Q: The site on this acyl carrier protein from Stenotrophomonas mixes exposed aromatic rings with charged and polar side chains. How does a binder cover the greasy parts without leaving polar groups short of partners?

The target sequence: MKGNLRERDALSPTGFYDQYYADSGLDQEIVGELLEHVADELRLPSGKLRPGDRFSKELSPGEAHSWDSGYGVLIFELQSLARKRGIAVDRRVDSLDDYIRIMAGIY

The starting minibinder, of 76 residues: SFLDVDLNKKDVVDIFKNVAEITLYVARENGGIDKEGFRNMMLGLLEKYAKFFLNKKEAKEAREEFEKFLEKLLAQ

This is the structural model for those sequences.
Amino acid sequence: MKGNLRERDALSPTGFYDQYYADSGLDQEIVGELLEHVADELRLPSGKLRPGDRFSKELSPGEAHSWDSGYGVLIFELQSLARKRGIAVDRRVDSLDDYIRIMAGIY
Amino acid sequence: SFLDVDLNKKDVVDIFKNVAEITLYVARENGGIDKEGFRNMMLGLLEKYAKFFLNKKEAKEAREEFEKFLEKLLAQ
Repeated sequence: MKGNLRERDALSPTGFYDQYYADSGLDQEIVGELLEHVADELRLPSGKLRPGDRFSKELSPGEAHSWDSGYGVLIFELQSLARKRGIAVDRRVDSLDDYIRIMAGIY
Repeated sequence: SFLDVDLNKKDVVDIFKNVAEITLYVARENGGIDKEGFRNMMLGLLEKYAKFFLNKKEAKEAREEFEKFLEKLLAQ
């Protein structure tokens, strides 16, 4: 876990939504579930995650592990769900915010 | 969840090509990759999930096609 995550105050799922997604039009329960899912898959504390966190940087296990099967799992799930819905997802998923907005739009 | 999705061989291969491209982009932004480690991880991920959608023959064919794709992708 990177030092930047350790320095942050923990947010509840409600606090995370209220601070970053209140004006988004996205469903609060879905955003919270997606946050928890990403945190669980990457084995990170959900209260420490922020929308601007990048899978290559803040969410990465470190340079010694420059690739991570957890990110691959998240992308596989996104692509599988999109294909089931008949939705093309052709933009990159670089940040937690990217993942949340894309998934909440097709979930 | 994702196991409720019907995916044929073409779907599995197409999805994993996208997964590999996106994941490689992210890994390079993180300061580079171990190419052999990346290749083995991607093949392992396909093998893990292909068995839920494809029979043994289809899974072998999908793996072979994806392996060729990975060789090309990592040669760039």

A: The starting design, our initial baseline, uses two helices and an N-terminal loop to contact the surface around target Trp67, Tyr71, Phe76 and Arg83. All structures and binding effects here come from computation, not measurement.

Q: What does editing the binder's aspartate 11 to phenylalanine do?

A: This design is expected to be a weaker binder. Asp11, in helix 1, forms a salt bridge with target Arg83, which phenylalanine cannot. That may explain the loss, though the variant has no reliable modelled position.

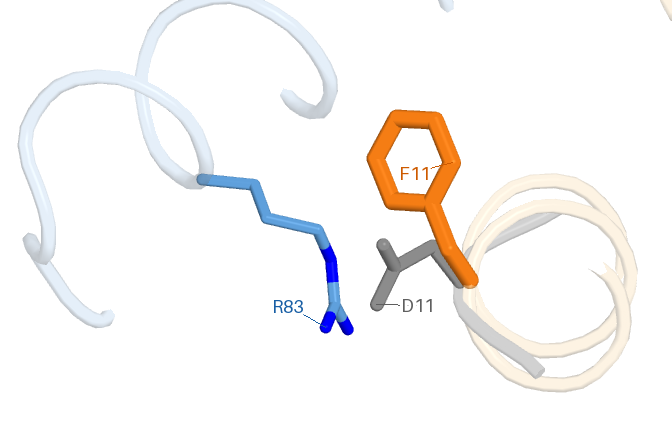
Aspartate 11 to phenylalanine, overlaid on the baseline pose near target Arg83, with the old side chain gray, the new one orange and the target blue. The close-ups each come from a single predicted structure, whose polar contacts are dashed; the text follows the consensus of the predictions, so the two can differ.

Q: And phenylalanine 53 to arginine?

A: Predicted binding is about the same. This helix 2 position gives up target Phe76, and binder Val26 loses target Phe55, but new contacts at binder Phe2 may compensate.

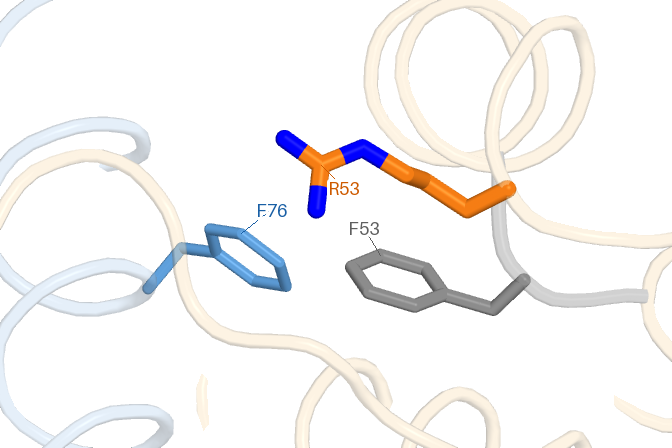
Phenylalanine 53 to arginine, beside target Phe76.

Q: What about glutamate 29 to tyrosine?

A: A weaker binder is expected. Glu29, in helix 1, has a backbone hydrogen bond with target Lys57. The variant cannot be placed with confidence, so the contacts leave the cause open.

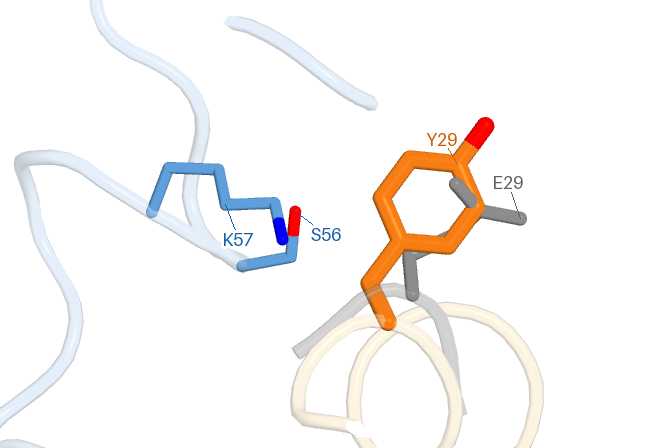
Glutamate 29 to tyrosine, overlaid on the baseline pose near target Ser56 and Lys57.

Q: How does methionine 41 to leucine fare?

A: It is expected to bind comparably. In helix 2, Met41 lies against target Trp67 and Ser69. Leucine keeps only Trp67, suggesting that a nonpolar partner for that ring is enough.

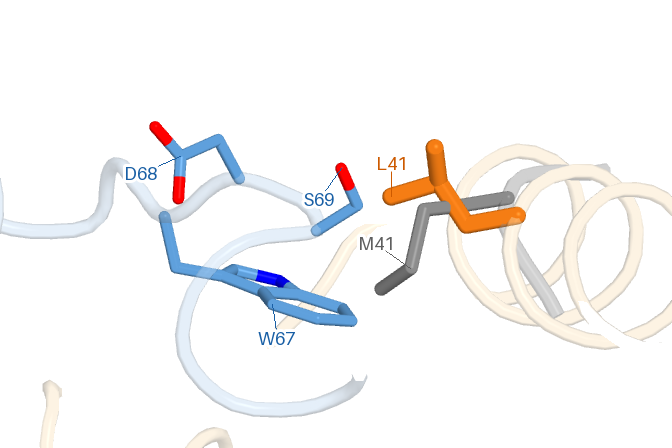
Methionine 41 to leucine, with target Trp67, Asp68 and Ser69.

Q: Does phenylalanine 2 to isoleucine matter?

A: Predicted affinity hardly moves. This loop residue keeps target Phe76 and trades target Glu77 for Ser80, so an aromatic ring seems optional here.

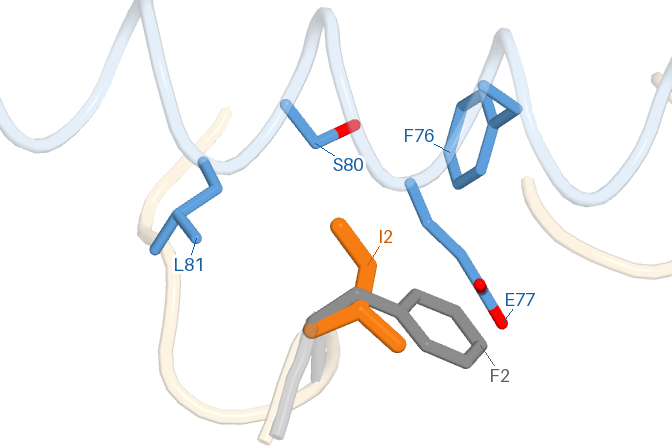
Phenylalanine 2 to isoleucine, near target Phe76, Glu77 and Ser80.

Q: What follows from asparagine 30 to glutamine?

A: An equally strong binder, roughly, is expected. Both amides at this helix 1 position touch target Ser56 and hydrogen-bond to target Ser60. Binder Glu29 loses its bond to target Lys57 at no apparent cost.

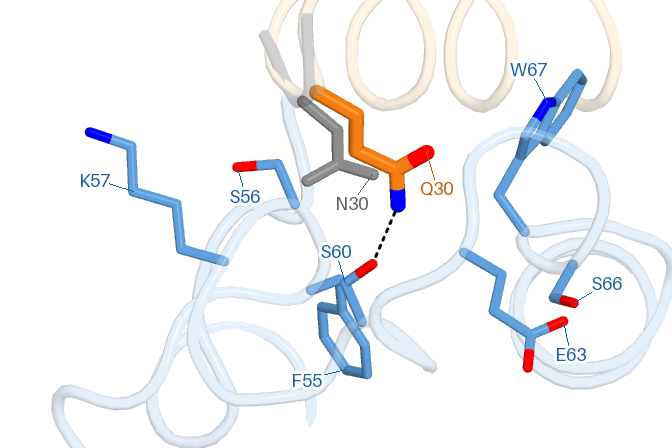
Asparagine 30 to glutamine, with target Ser56, Lys57 and Ser60.

Q: And isoleucine 33 to proline?

A: Expected binding stays level. Ile33 sits in a loop without lasting target contact, and proline only grazes target Trp67, probably too lightly to matter.

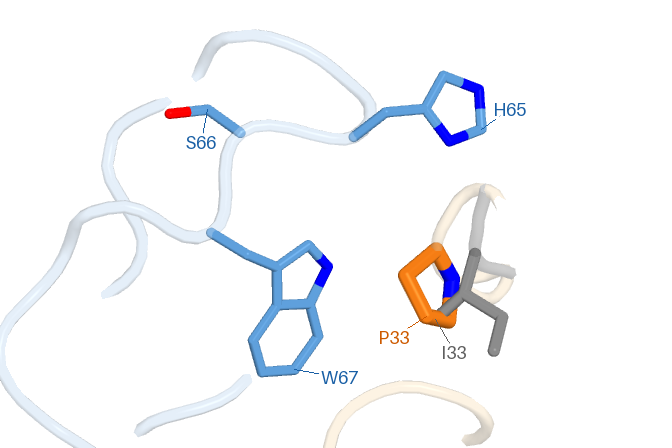
Isoleucine 33 to proline, near target His65, Ser66 and Trp67.

Q: How about aspartate 11 to glutamate?

A: The design is predicted to bind about as well as the baseline. The longer acid preserves both the packing and the salt bridge with target Arg83. Set beside the phenylalanine result, this suggests that charge matters more than exact length.

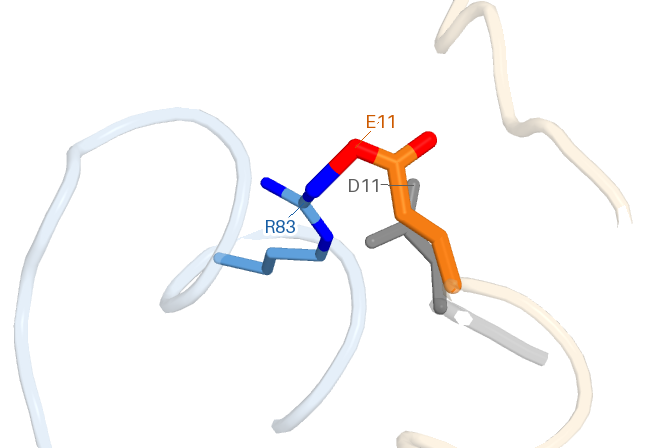
Aspartate 11 to glutamate, beside target Arg83.

Q: What happens with threonine 23 to asparagine?

A: That is expected to make a weaker binder. Thr23, in helix 1, rests against target Tyr71, while the variant's placement is uncertain. Asparagine is more polar and lacks threonine's methyl group, so it may suit the ring less well.

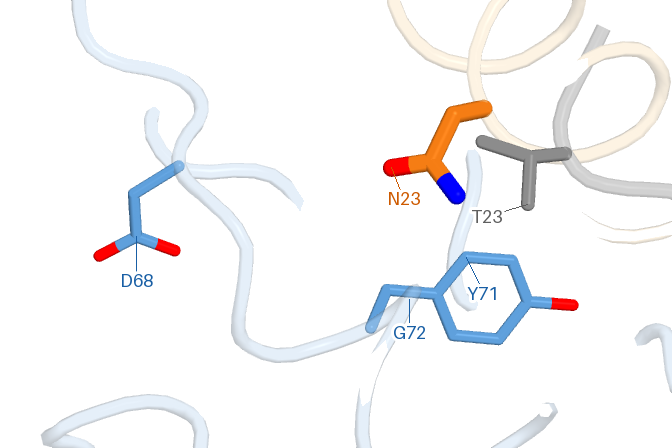
Threonine 23 to asparagine, with target Asp68, Tyr71 and Gly72.

Q: And tyrosine 25 to histidine?

A: This design is expected to be a stronger binder and becomes the baseline. Tyr25, in helix 1, lies against target Arg92. Histidine keeps that contact and adds a hydrogen bond, plausibly because its ring nitrogen can accept one from arginine. Binder Glu29 also gains a hydrogen bond to target Ser56, which may contribute.

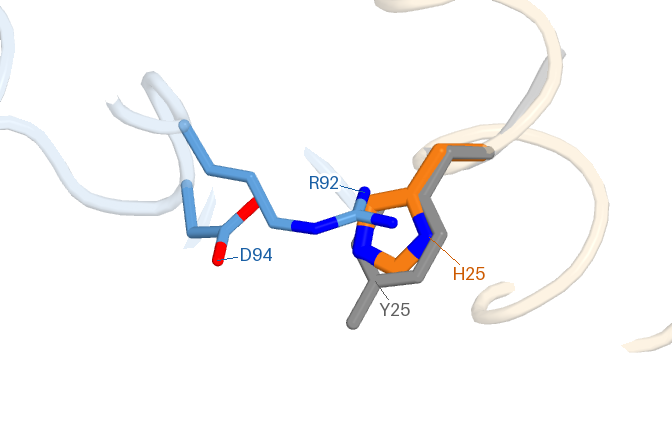
Tyrosine 25 to histidine, near target Arg92 and Asp94.

Q: With His25 in place, what does methionine 41 to arginine do?

A: The expectation is a weaker binder, so methionine stays. Met41 here touches target Trp67, Asp68 and Ser69, whereas arginine reaches only Trp67. Leucine has that same limited contact without penalty, so the likelier problem is putting a charge in a spot that suits nonpolar groups.

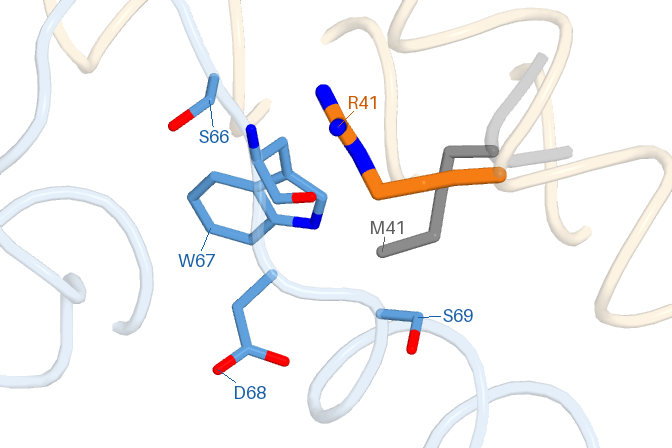
Methionine 41 to arginine, with target Trp67, Asp68 and Ser69.

Q: What about asparagine 30 to alanine?

A: A much stronger binder is expected, and Ala30 joins His25 in the baseline. The hydrogen bond to target Ser60 gives way to packing against target Ser56 and Trp67, and binder Val26 now reaches Trp67 too. Binder Glu29 loses its hydrogen bonds and binder Phe38 leaves Trp67. A small, helix-favoring residue may let helix 1 fit this target loop more snugly than either amide does, outweighing those losses.

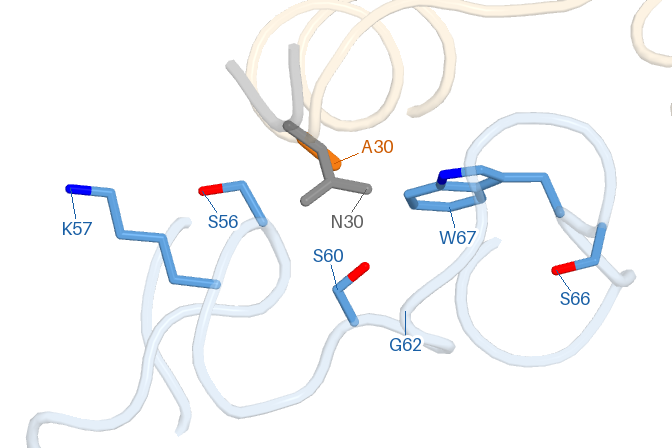
Asparagine 30 to alanine, near target Ser56, Ser60 and Trp67.

Q: How does tyrosine 49 to phenylalanine compare?

A: Predicted strength is essentially unchanged, and Tyr49 stays. Either ring, from helix 2, meets target Phe76, and phenylalanine adds target Val73. The hydroxyl appears dispensable.

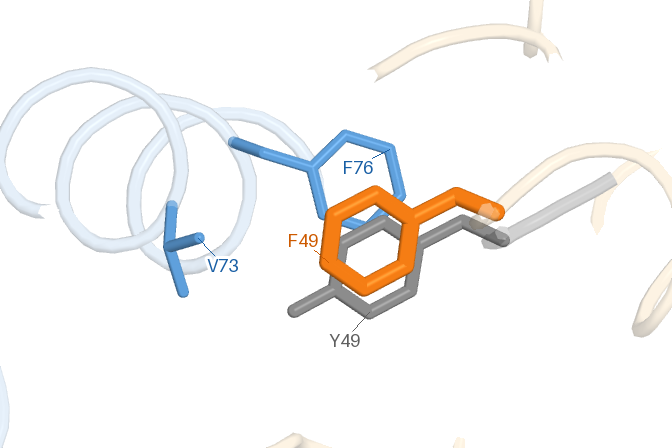
Tyrosine 49 to phenylalanine, beside target Val73 and Phe76.

Q: And isoleucine 22 to glutamine?

A: It is expected to be a stronger binder, so Gln22 is carried forward. Ile22, in helix 1, sits against target Tyr71 and Ile75. Glutamine retains both while hydrogen-bonding to Tyr71 and the backbone of target Val93. Its amide probably satisfies polar groups that isoleucine can only cover. A new salt bridge between binder Asp4 and target Lys84 accompanies the edit.

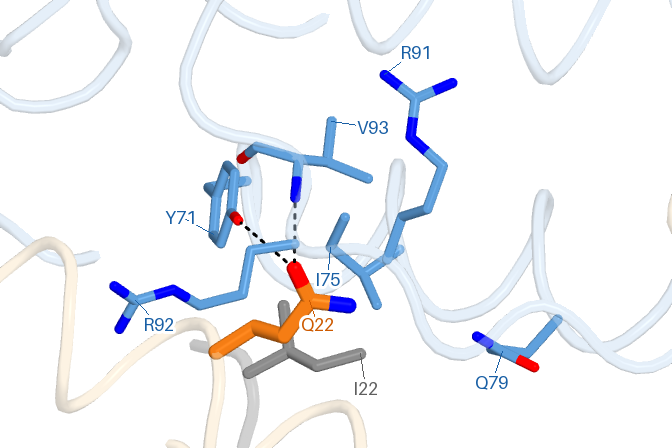
Isoleucine 22 to glutamine, with target Tyr71, Ile75 and Val93.

Q: What comes of isoleucine 15 to tryptophan?

A: This one is expected to be a far weaker binder and is not kept. Ile15, in helix 1, nestles among target Phe76, Gln79 and Arg83. The bulky indole may not fit there, although no dependable bound structure emerges to confirm it.

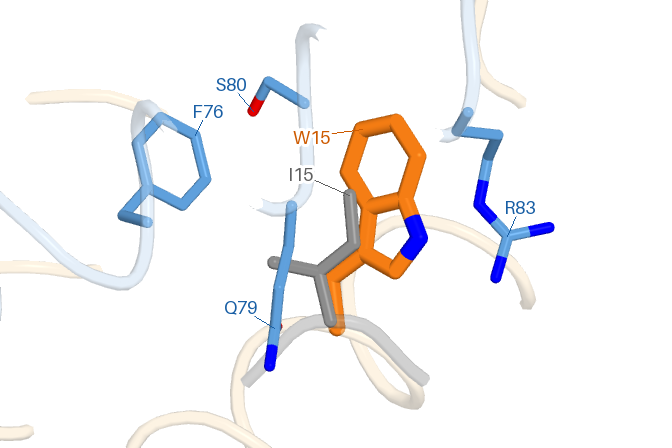
Isoleucine 15 to tryptophan, overlaid on the baseline pose near target Phe76, Gln79 and Arg83.

Q: How about isoleucine 33 to tyrosine?

A: No real shift in binding is predicted, and the baseline stands. Neither side chain holds a contact with the target, which, like the proline result, suggests a peripheral position.

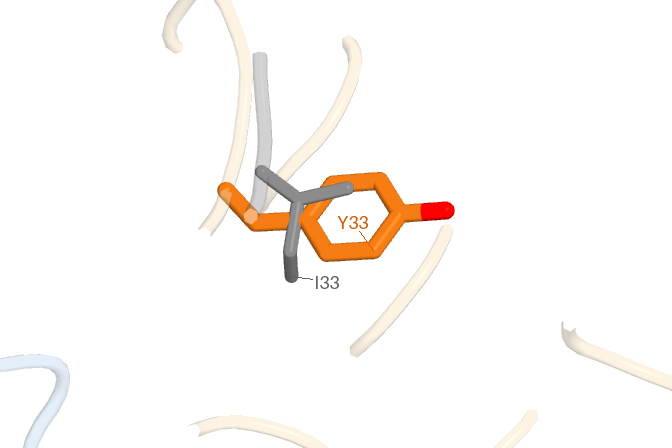
Isoleucine 33 to tyrosine, with no target residue close enough to draw.

Q: What does phenylalanine 2 to isoleucine do on this baseline?

A: Again, a comparable binder is expected, and Phe2 stays. Here it touches target His37, Glu77, Leu81, Met103 and Tyr107, while isoleucine keeps just Glu77. Such extensive loop contacts apparently can contribute little.

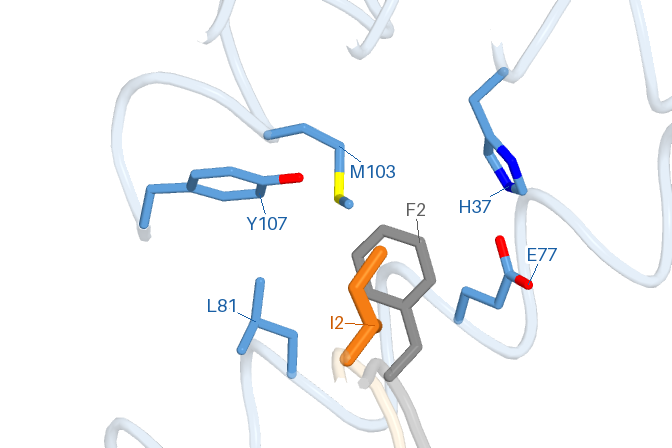
Phenylalanine 2 to isoleucine, among target His37, Glu77, Leu81, Met103 and Tyr107.

Q: And aspartate 4 to glutamate?

A: Expected affinity is much the same, so the edit is not adopted. Asp4, in the N-terminal loop, makes a backbone hydrogen bond and a salt bridge with target Lys84, which glutamate merely brushes. Water may compete well enough to make this pairing worth little.

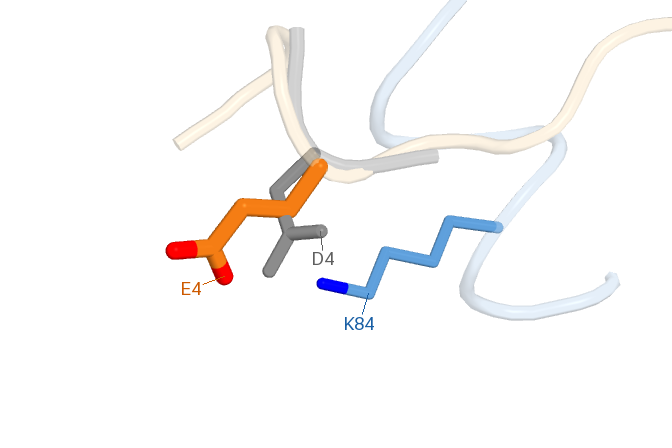
Aspartate 4 to glutamate, beside target Lys84.

Q: What about valine 26 to alanine?

A: The design is predicted to be about level with the baseline, which remains. Val26, in helix 1, contacts target Phe55, Ser56, Trp67 and Tyr71. Alanine keeps Trp67 and Tyr71, which may be the part that counts.

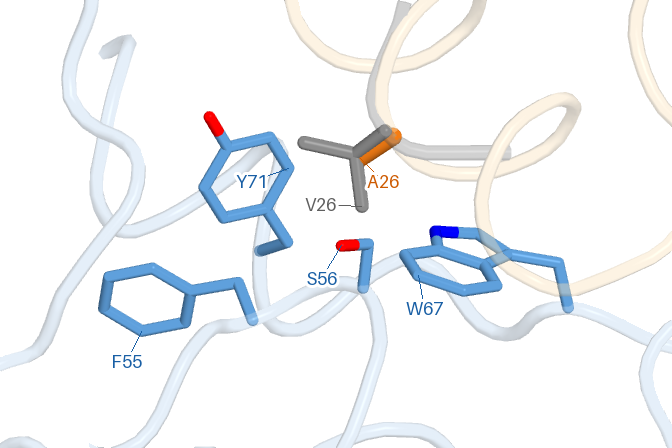
Valine 26 to alanine, with target Phe55, Ser56, Trp67 and Tyr71.

Q: Which design ranks highest overall?

A: The one combining tyrosine 25 to histidine, asparagine 30 to alanine and isoleucine 22 to glutamine. It is expected to be a much stronger binder than the start, and its interface is modelled with confidence.

Its sequence: SFLDVDLNKKDVVDIFKNVAEQTLHVAREAGGIDKEGFRNMMLGLLEKYAKFFLNKKEAKEAREEFEKFLEKLLAQ

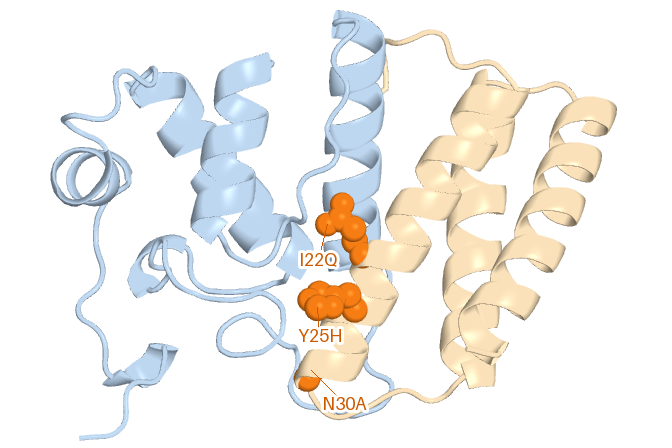
The whole final complex, with the target pale blue, the binder pale orange and binder Gln22, His25 and Ala30 as orange spheres.

Q: So what does this target want from a binder?

A: The predictions favor an interface carried by helix 1. They point to an acid at binder position 11 for target Arg83, and a moderately sized hydrophobic residue at 15 against target Phe76. Positions 22 and 25 do best with side chains that both pack and hydrogen-bond: glutamine for target Tyr71 and Val93, histidine for target Arg92. Position 30 favors a small alanine against target Ser56 and Trp67, and in helix 2, position 41 suits methionine or leucine beside that same ring.

Binder positions 2, 4, 26, 33, 49 and 53 tolerate the edits considered. The predictions argue against phenylalanine at 11, asparagine in place of Thr23, tyrosine in place of Glu29, an amide at 30, arginine at 41 and, especially, tryptophan at 15.